Student: The target is a uracil-DNA glycosylase-like domain-containing protein from Bacteria, possibly one domain of it, and the binder is an 80-residue minibinder. How does the starting design sit on it?
Target: MTKCRPPGNRNPSKSEIETCFPYLETQIALINPKIIVTLGNVPTQYLLETTQGITKIRGQWHDWIGEIKIFPMFHPSYLLRNEATFPGSPKDLTWKDIITLKKAMGEL
Starting binder: SDDDDDFPGVLLIAVKKGKKLEFVLISNKGTLISKKGKKSKVKILEKIVEMLEKGIKDDKALEAFIEALEELIKELEKEQ

Co-folded model of the target and the binder:
């Protein structure tokens, strides 16, 4: 099975990104969003041009092109496999991220 | 981190037009825009949007939200 993910500890190449997300930049420009939520490592690392993993950078606002802000969150598949609810667990963090996102959406 | 690496990528985009929010889900398998269609995938996206707008109040609501997101992503992966 072919999977679209950044290789190791390097930024994905332009051809890798274009293979996995054809026309993504054009779609974003046409939609003209205020907020982009990225779910999981792949879209996060592509748009932010980073090798940092989602665990480290989720729940933080990142300025992007123009007035667009990016808000990375855990992918739901990861959350379904990590059901623990202790403080700092993936589900606990996602709960807090959803609260942060909802507040920002109300201020648009 | 390895579990997140299997995911091809999904974007949830909030767009404000007047006082209404519009959400778009983008993946390498397709694009869905809330409030534009009658397909079952659009209905799942609309439910996800409603959950976000009303707020997630307890663990059961959080689980329902996560499962709805996963179901929507899997539905997008079925289209070829």
């Amino acid at each position: 099975m072919t999977k679209c993910r950044p290789p190791g500890n390097r930024n994905p190449s332009k051809s890798e990104i274009e293979t996995c997300f054809p026309y993504l930049e054009t779609q974003i420009a046409l939609i003209n969003p205020k907020i982009i939520v990225t779910l999981g490592n792949v879209p996060t690392q592509y748009l932010l041009e980073t090798t940092q993993g989602i665990t480290k950078i989720r729940g933080q606002w990142h300025d992007w092109i123009g007035e667009i802000k990016i808000f990375p969150m855990f992918h739901p598949s990861y959350l379904l496999r990590n059901e623990a609810t202790f403080p700092g667990s993936p589900k606990d963090l996602t709960w807090k991220d959803i609260i942060t996102l909802k507040k920002a959406m109300g201020e648009l | 981190s390895d579990d997140d690496d299997d995911f091809p990528g999904v974007l949830l985009i909030a767009v404000k037009k007047g006082k209404k929010l519009e959400f778009v889900l983008i993946s390498n398998k397709g694009t869905l825009i809330s409030k534009k269609g009658k397909k079952s995938k659009v209905k799942i996206l609309e439910k996800i949007v409603e959950m976000l707008e009303k707020g997630i109040k307890d663990d059961k609501a959080l689980e329902a939200f996560i499962e709805a997101l996963e179901e929507l992503i899997k539905e997008l992966e079925k289209e070829q």

Tutor: Everything here, poses and outcomes alike, is computed; nothing has been measured. In the modelled pose, binder strand 1 lies along the target strand running from I35 to L39. Binder V10, L12 and A14 pair with it through their backbones, while L11 and I13 pack on greasy target residues such as L24 and I31. Binder helix 2 covers a second patch: I66, L69 and I73 pack on target P76, E70 hydrogen-bonds to target S77, and E63 forms a salt bridge with target K91. The acidic N-terminal loop reaches target N41 and R81.

Student: How does the D4N/A14K design stack up against the starting design on binding?

Tutor: Ahead of it, by prediction, so it becomes the parent. D4 packs on target N41, whereas N4 only grazes target H75. A14 pairs with target I35 through its backbone; K14 instead uses its side chain to hydrogen-bond to the backbone of target I31. The binder also shifts, and L12 now packs on target I28 and I31. A longer, polar side chain at 14 may help, but the two replacements aren't separated.

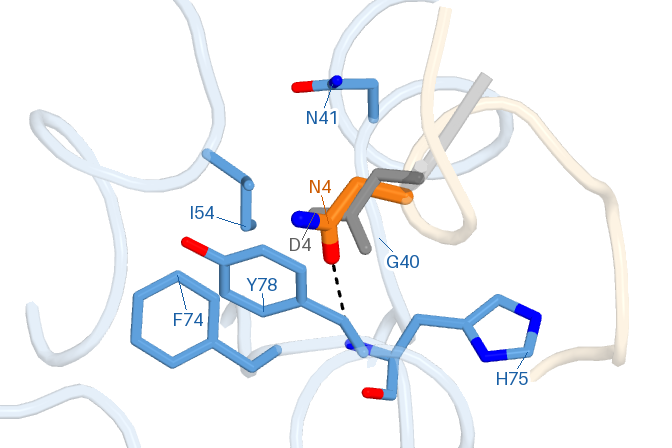
Close-up of D4N, with the old side chain gray, the new one orange and target residues including N41, H75 and Y78 blue. The close-ups each come from a single predicted structure, whose polar contacts are dashed; some don't hold up in repeat predictions, and the text doesn't count them.

Student: Explain what I13T/F65Y does to the binding of the binder.

Tutor: It is predicted to impair binding, so the parent stays. I13 pairs with target K34 and I35 and packs on I35 and M105. T13 only brushes the strand, and Y65 loses the packing F65 has on target I98. Both replacements put a hydroxyl where a purely greasy side chain sat, which probably suits these surfaces less.

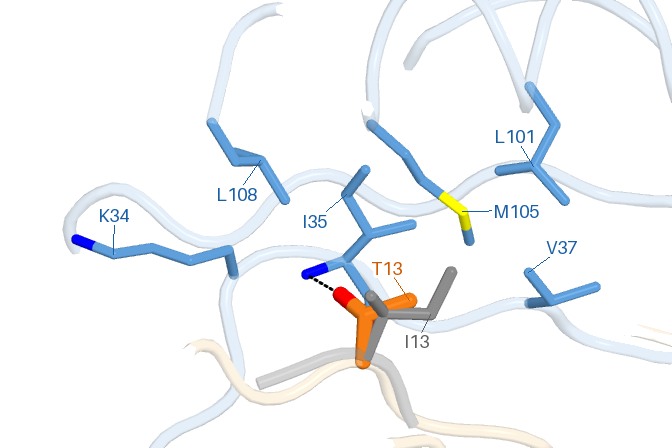
Close-up of I13T beside target residues including I35, L101 and M105.

Student: My supervisor wants this checked: is the D6T/G9D version a better binder than the parent?

Tutor: No, the two are predicted to be on par, and the parent is kept. T6 swaps a light touch on target R5 for one on F21. D9 gains a good deal: backbone pairing with target L39, plus packing on and a hydrogen bond to H75. Yet binder I26 loses its packing on target I31. The contacts alone don't explain why the gains bring no advantage.

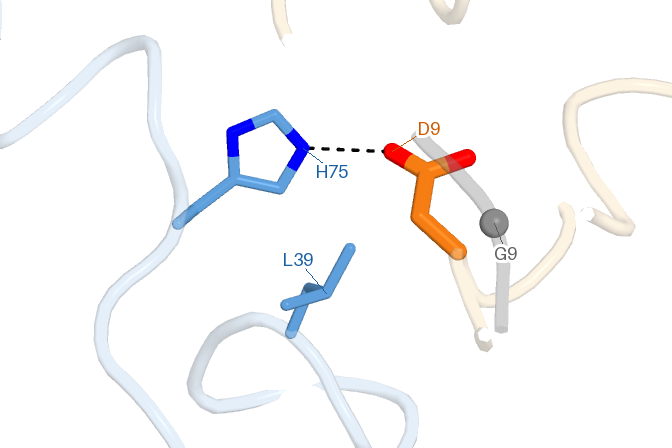
Close-up of G9D beside target L39 and H75.

Student: Should I prioritize I13V/L21R/D58E when choosing which binders to make?

Tutor: No, deprioritize it; predicted binding falls, and the parent stands. V13 keeps every contact I13 has. L21 packs on target M105, while R21 hydrogen-bonds to that residue's backbone instead. E58 loses a faint touch on target W95. A charged side chain beside greasy M105 is a plausible cost, though the trio can't be untangled.

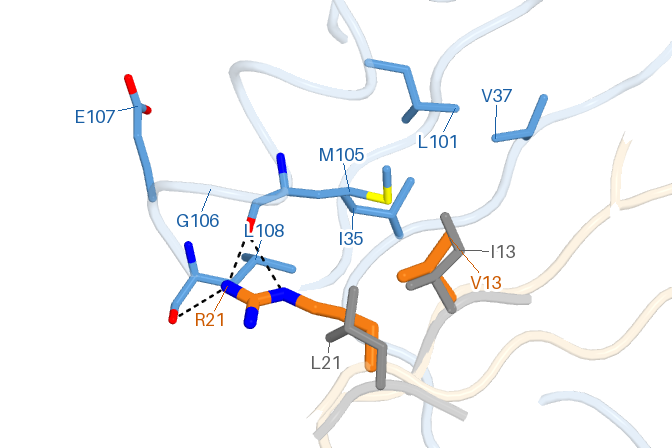
Close-up of I13V and L21R beside target residues including I35, M105 and L108.

Student: Will N4D/L11V let the binder engage the target more strongly?

Tutor: No, less strongly, according to the predictions, so the parent is unchanged. D4 loses the slight contact N4 has with target H75. V11 still pairs with target V37 through its backbone, and binder G9 even gains pairing with L39. The listed contacts don't account for the drop; the smaller valine may simply fill less space.

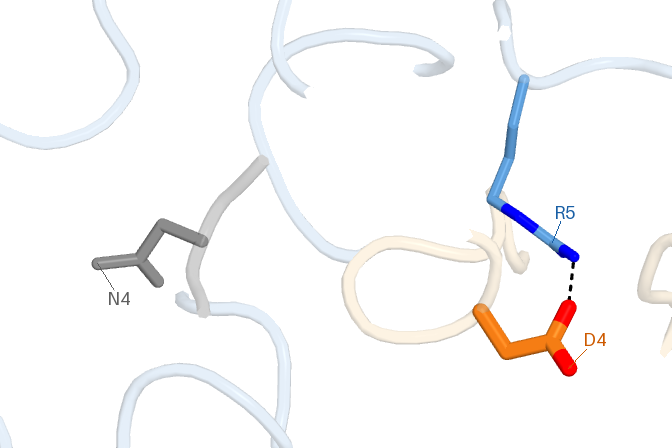
Close-up of N4D beside target R5, with the old binder laid onto the new pose.

Student: How does D6E/L12G stack up against the parent?

Tutor: Behind it, in the predictions; the parent holds. E6 keeps the negative charge and touches target V42, H75 and S77 lightly. The bigger change is at 12: L12 packs on target I28, I31, P33 and I36, and glycine has no side chain to do that. Losing that greasy contact is the likelier cause.

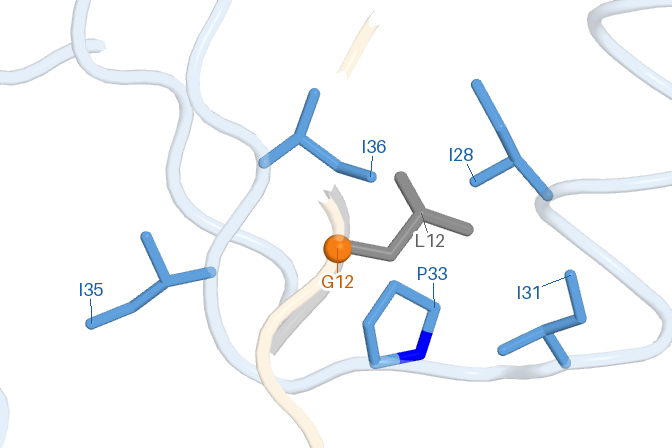
Close-up of L12G beside target I28, I31, P33, I35 and I36.

Student: Explain what D5I/N28I does to binding.

Tutor: It impairs it badly, by prediction: the model no longer settles on a trustworthy placement for the binder. The parent remains. There, D5 sits lightly against target N41 and V42, and N28 against target K3. Isoleucine can't offer a polar side chain at either spot, which may matter, but neither replacement is tested alone.

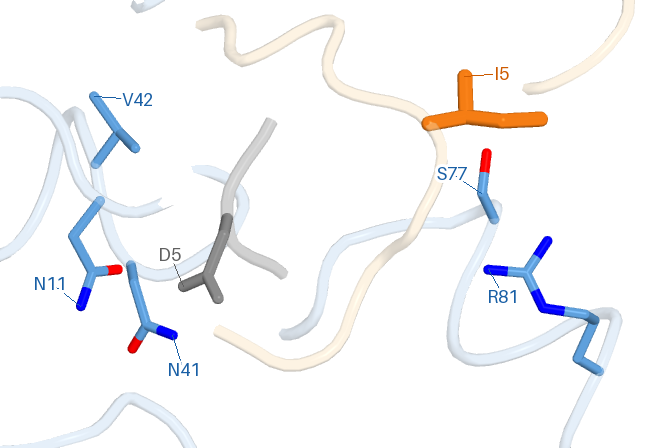
Close-up of D5I near target residues including N41, V42 and R81, with the variant laid onto the earlier design's pose.

Student: Is the N4D/V10I/K14M version a better binder than the parent?

Tutor: No, it's predicted to be a poorer one, and the parent stays. M14 can't make K14's side-chain hydrogen bond to the backbone of target I31. I10 merely touches target P43, where V10 packs on I36, T38 and P43. D4 loses the touch on H75. The binder moves, and L12 gives up target I28 and I31. Losing lysine's polar end may contribute.

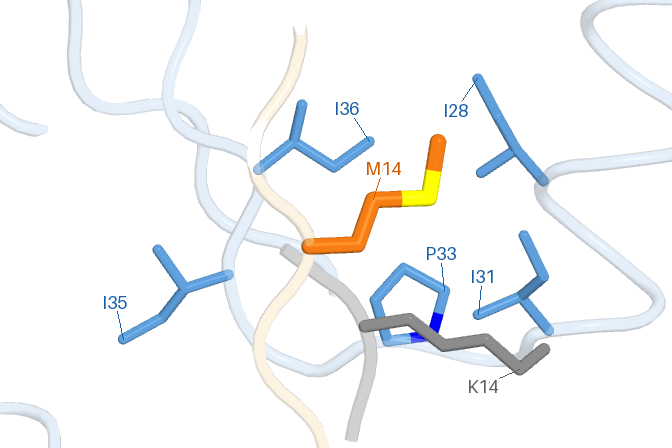
Close-up of K14M beside target residues including I31, P33 and I35, with the old binder laid onto the new pose.

Student: Should I prioritize F7V/K14W?

Tutor: No, put it low on the list; binding is predicted to fall, and the parent carries on. F7 packs on target C4, F21 and V42, whereas V7 packs on H75 and S77. W14 trades the hydrogen bond to I31 for packing on target I35 and M105. The strand slides, so V10 pairs with target L39 while L11 loses its pairing with V37. New greasy contact at 14 apparently doesn't repay those losses.

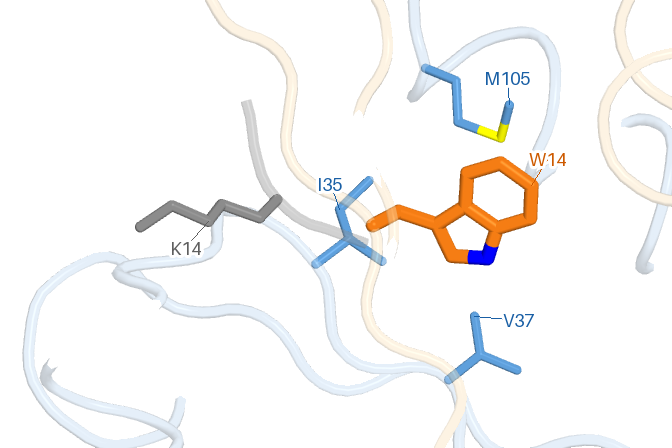
Close-up of K14W beside target I35, V37 and M105, with the old binder laid onto the new pose.

Student: Will D5R/L11K let the binder engage the target more strongly?

Tutor: No, much less strongly, the predictions say, and the parent is retained. The binder lands in a different pose. Its R5 packs on target M1, while K11 reaches nothing and loses the backbone pairing with target V37. Swapping an acid for a base at 5 and putting charge into the strand at 11 could each be disruptive.

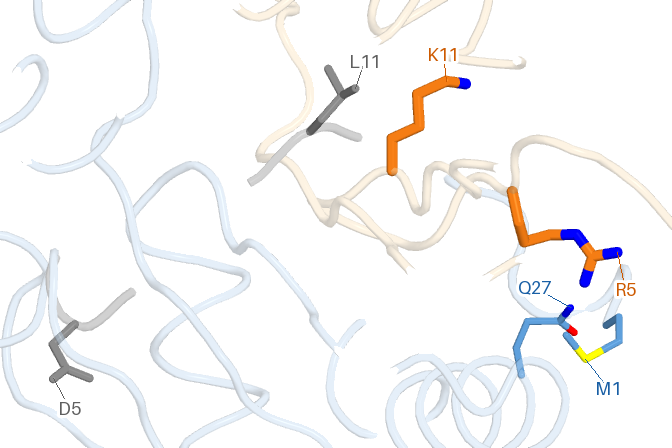
Close-up of D5R and L11K near target M1 and Q27, with the old binder laid onto the new pose.

Student: How does S1K/I26Y compare with the parent?

Tutor: It is predicted to be behind, so the parent stays. Position 1 touches nothing before or after. I26 packs on target L24 and I31; Y26 packs on Y23, L24 and Q27 but loses I31. That points to 26, where a bulkier ring with a polar end seems a poorer match.

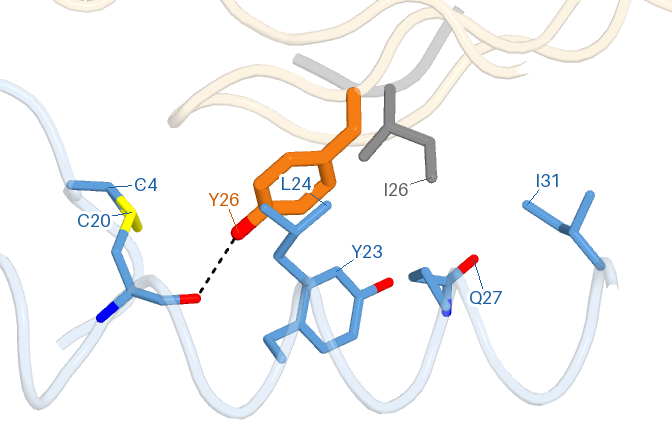
Close-up of I26Y beside target residues including Y23, L24, Q27 and I31.

Student: Explain what S1Q/K14H/E70M does to binding.

Tutor: The predictions have it impairing binding, and the parent is kept. H14 packs on target I31 and P33 but loses K14's hydrogen bond. M70 still packs on target S77 and L80 and adds P76, yet gives up E70's hydrogen bonds to S77. Q1 just touches target R5. Lost polar contacts are a reasonable suspect, with no way to apportion blame.

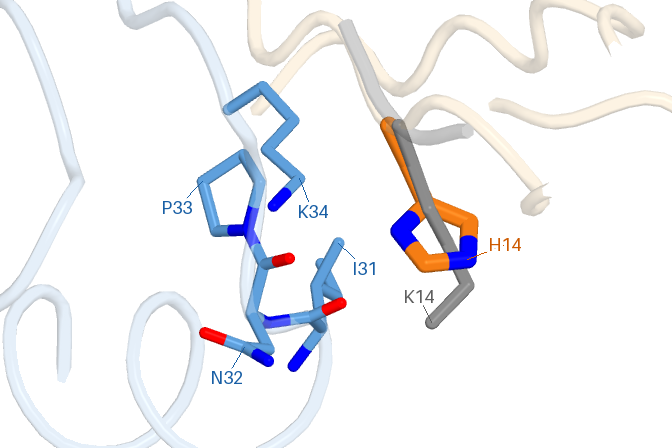
Close-up of K14H beside target I31, N32, P33 and K34.

Student: Is the G9A/V15K/N28K version a better binder than the parent?

Tutor: Yes, by a wide margin in the predictions, and it becomes the new parent. A9 pairs with target L39 through its backbone. V15 packs on target L108; K15 keeps that, packs on K34 and hydrogen-bonds to L108's backbone. K28 packs on target C20 where N28 only brushes K3. Lysine's long chain can pack while its charged end makes polar contact, which may explain part of the gain. The three arrive together, so none can claim it.

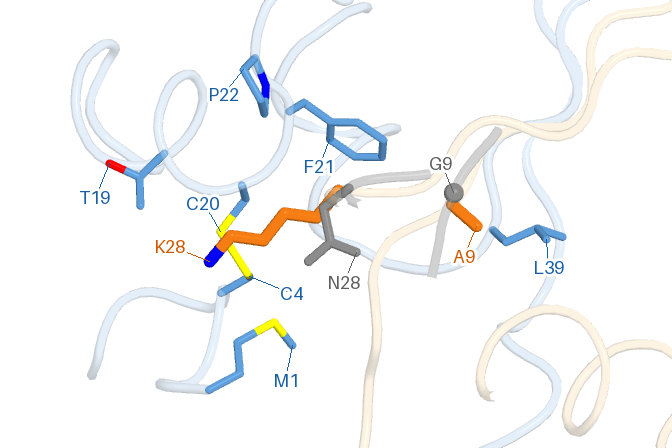
Close-up of N28K and G9A beside target residues including C4, C20, F21 and L39.

Student: Should I prioritize I13P/K28I?

Tutor: No, leave it aside; predicted binding drops sharply, and the parent stays. The model finds no dependable placement. I13 pairs with target K34 and I35, and proline lacks the backbone N-H that strand pairing usually relies on. I28 also replaces the lysine that packs on target C20, so the blame may be shared.

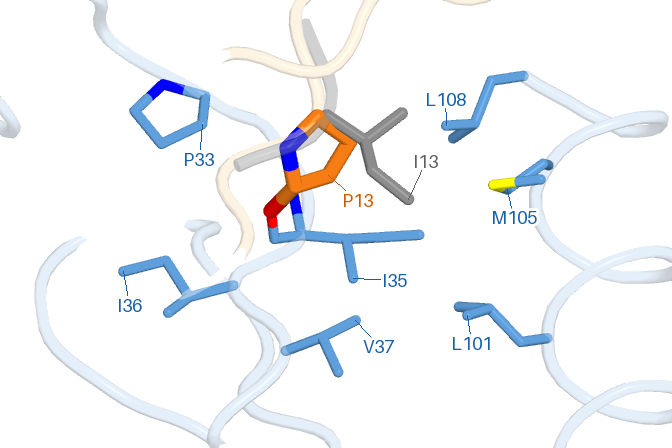
Close-up of I13P beside target residues including I35, V37 and M105.

Student: Will P8D/K14D let the binder engage the target more strongly?

Tutor: No, far less strongly, by prediction; the parent is unchanged. P8 packs on target C4, F21 and V42, and K14 holds I31. Neither aspartate keeps any steady contact, and the binder shifts. A negative charge probably fits poorly in the mostly greasy pocket facing position 8.

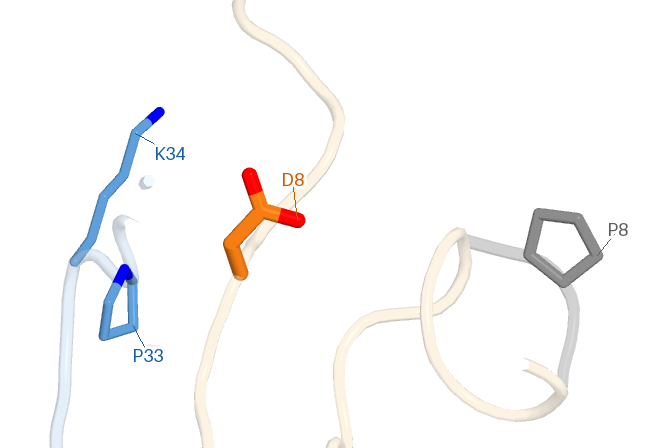
Close-up of P8D near target P33 and K34, with the old binder laid onto the new pose.

Student: How does I26L/D58L stack up against the parent?

Tutor: Far behind it, on the predictions, so the parent holds. L26 packs on target Q27 and I31 but leaves L24. L58 loses D58's light touch on target W95, and nearby I56 loses its backbone hydrogen bond to W95. These changes look too modest to explain so large a fall.

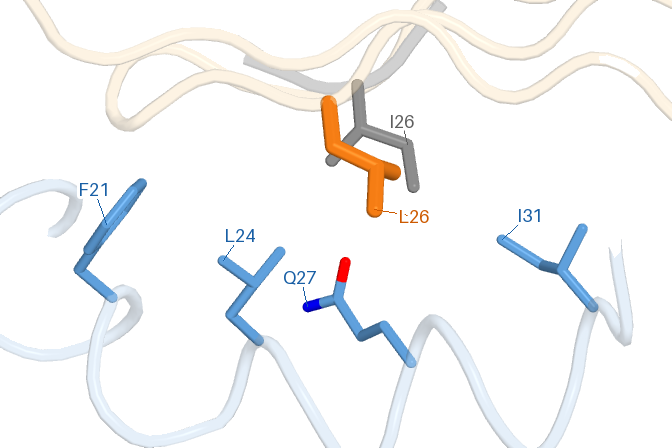
Close-up of I26L beside target F21, L24, Q27 and I31.

Student: Explain what P8W/K15F/I56Y does to binding.

Tutor: It is predicted to impair binding severely, and the parent stays. W8 packs broadly, on target F21, L24, V42 and P43. F15 still packs on L108 but can't make K15's side-chain hydrogen bond to that residue's backbone. Y56 only grazes target W95, losing I56's backbone hydrogen bond there and its packing on I98. The visible losses sit at 15 and 56, but the trio alone can't settle it.

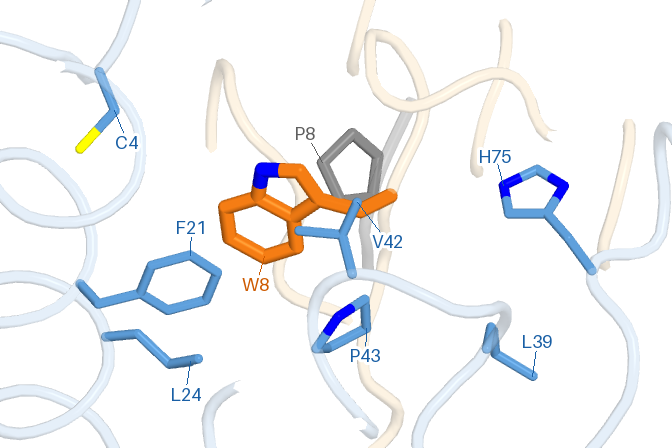
Close-up of P8W beside target residues including F21, L24, V42 and P43.

Student: Is the P8W/K16R version a better binder than the parent?

Tutor: Yes, it's the predicted better binder, and it becomes the parent. W8 packs on target C4, C20, F21, L24, V42 and P43, and its side chain hydrogen-bonds to C20's backbone. Position 16 touches nothing either way, so W8 is the likelier source: a large aromatic side chain covers more of this greasy pocket than proline. Binder D5 and D59 also gain salt bridges with target K3 and K91, though K28 stops packing on C20.

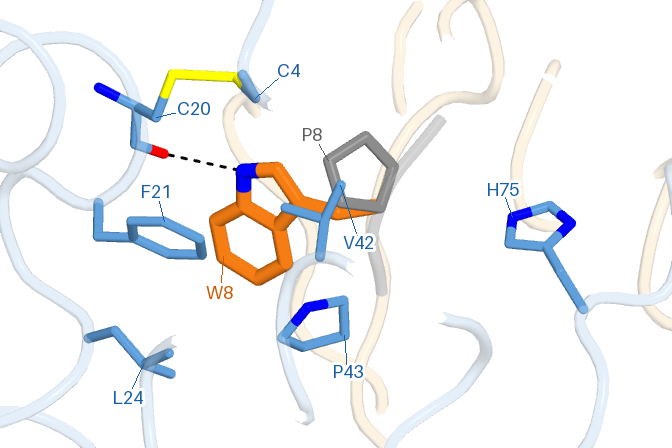
Close-up of P8W beside target residues including C4, C20, F21, L24 and P43.

Student: Which design is best overall, and how does it compare with the start?

Tutor: This last one, carrying D4N, P8W, G9A, A14K, V15K, K16R and N28K. It is predicted to bind far better than the starting design, with a confidently modelled interface.
Final binder: SDDNDDFWAVLLIKKRKGKKLEFVLISKKGTLISKKGKKSKVKILEKIVEMLEKGIKDDKALEAFIEALEELIKELEKEQ

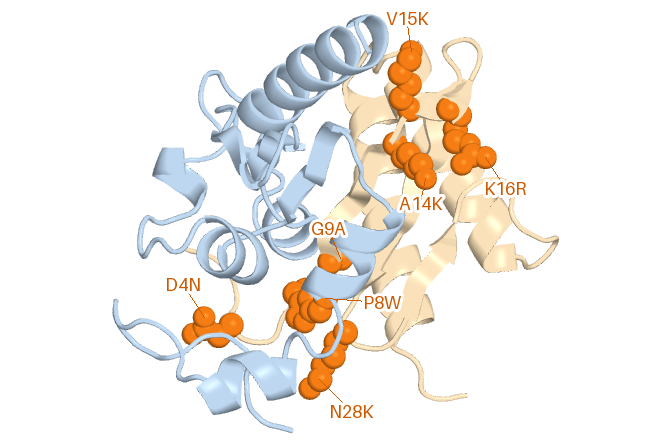
The whole final complex, target pale blue and binder pale orange, with the side chains that differ from the start as orange spheres.

Student: So what does this target want from a binder?

Tutor: The predictions favor a strand laid along target K34 to L39, with greasy side chains kept at 10 to 13. Glycine at 12 and threonine or proline at 13 all appear in weaker designs; even valine at 11 or 13 does, though its contacts barely change.

At 14 and 15, they favor lysine, which reaches the backbones of target I31 and L108. Methionine, tryptophan, histidine and aspartate at 14 all come with losses, as does phenylalanine at 15, always alongside other replacements.

For the pocket around target C4, F21, V42 and P43, a large aromatic at 8 looks best and an acid looks poor. P8W also appears in a losing trio, so it can't rescue every combination. At 26, isoleucine outlasts tyrosine and leucine.

Around the edges, keep the acid at 5, near target K3, and a polar residue at 28, where isoleucine twice accompanies a collapse. On helix 2, keep I66 and L69 against target P76, E63 by K91, and E70 on S77. Most replacements were tried in company, so treat these as leanings rather than rules.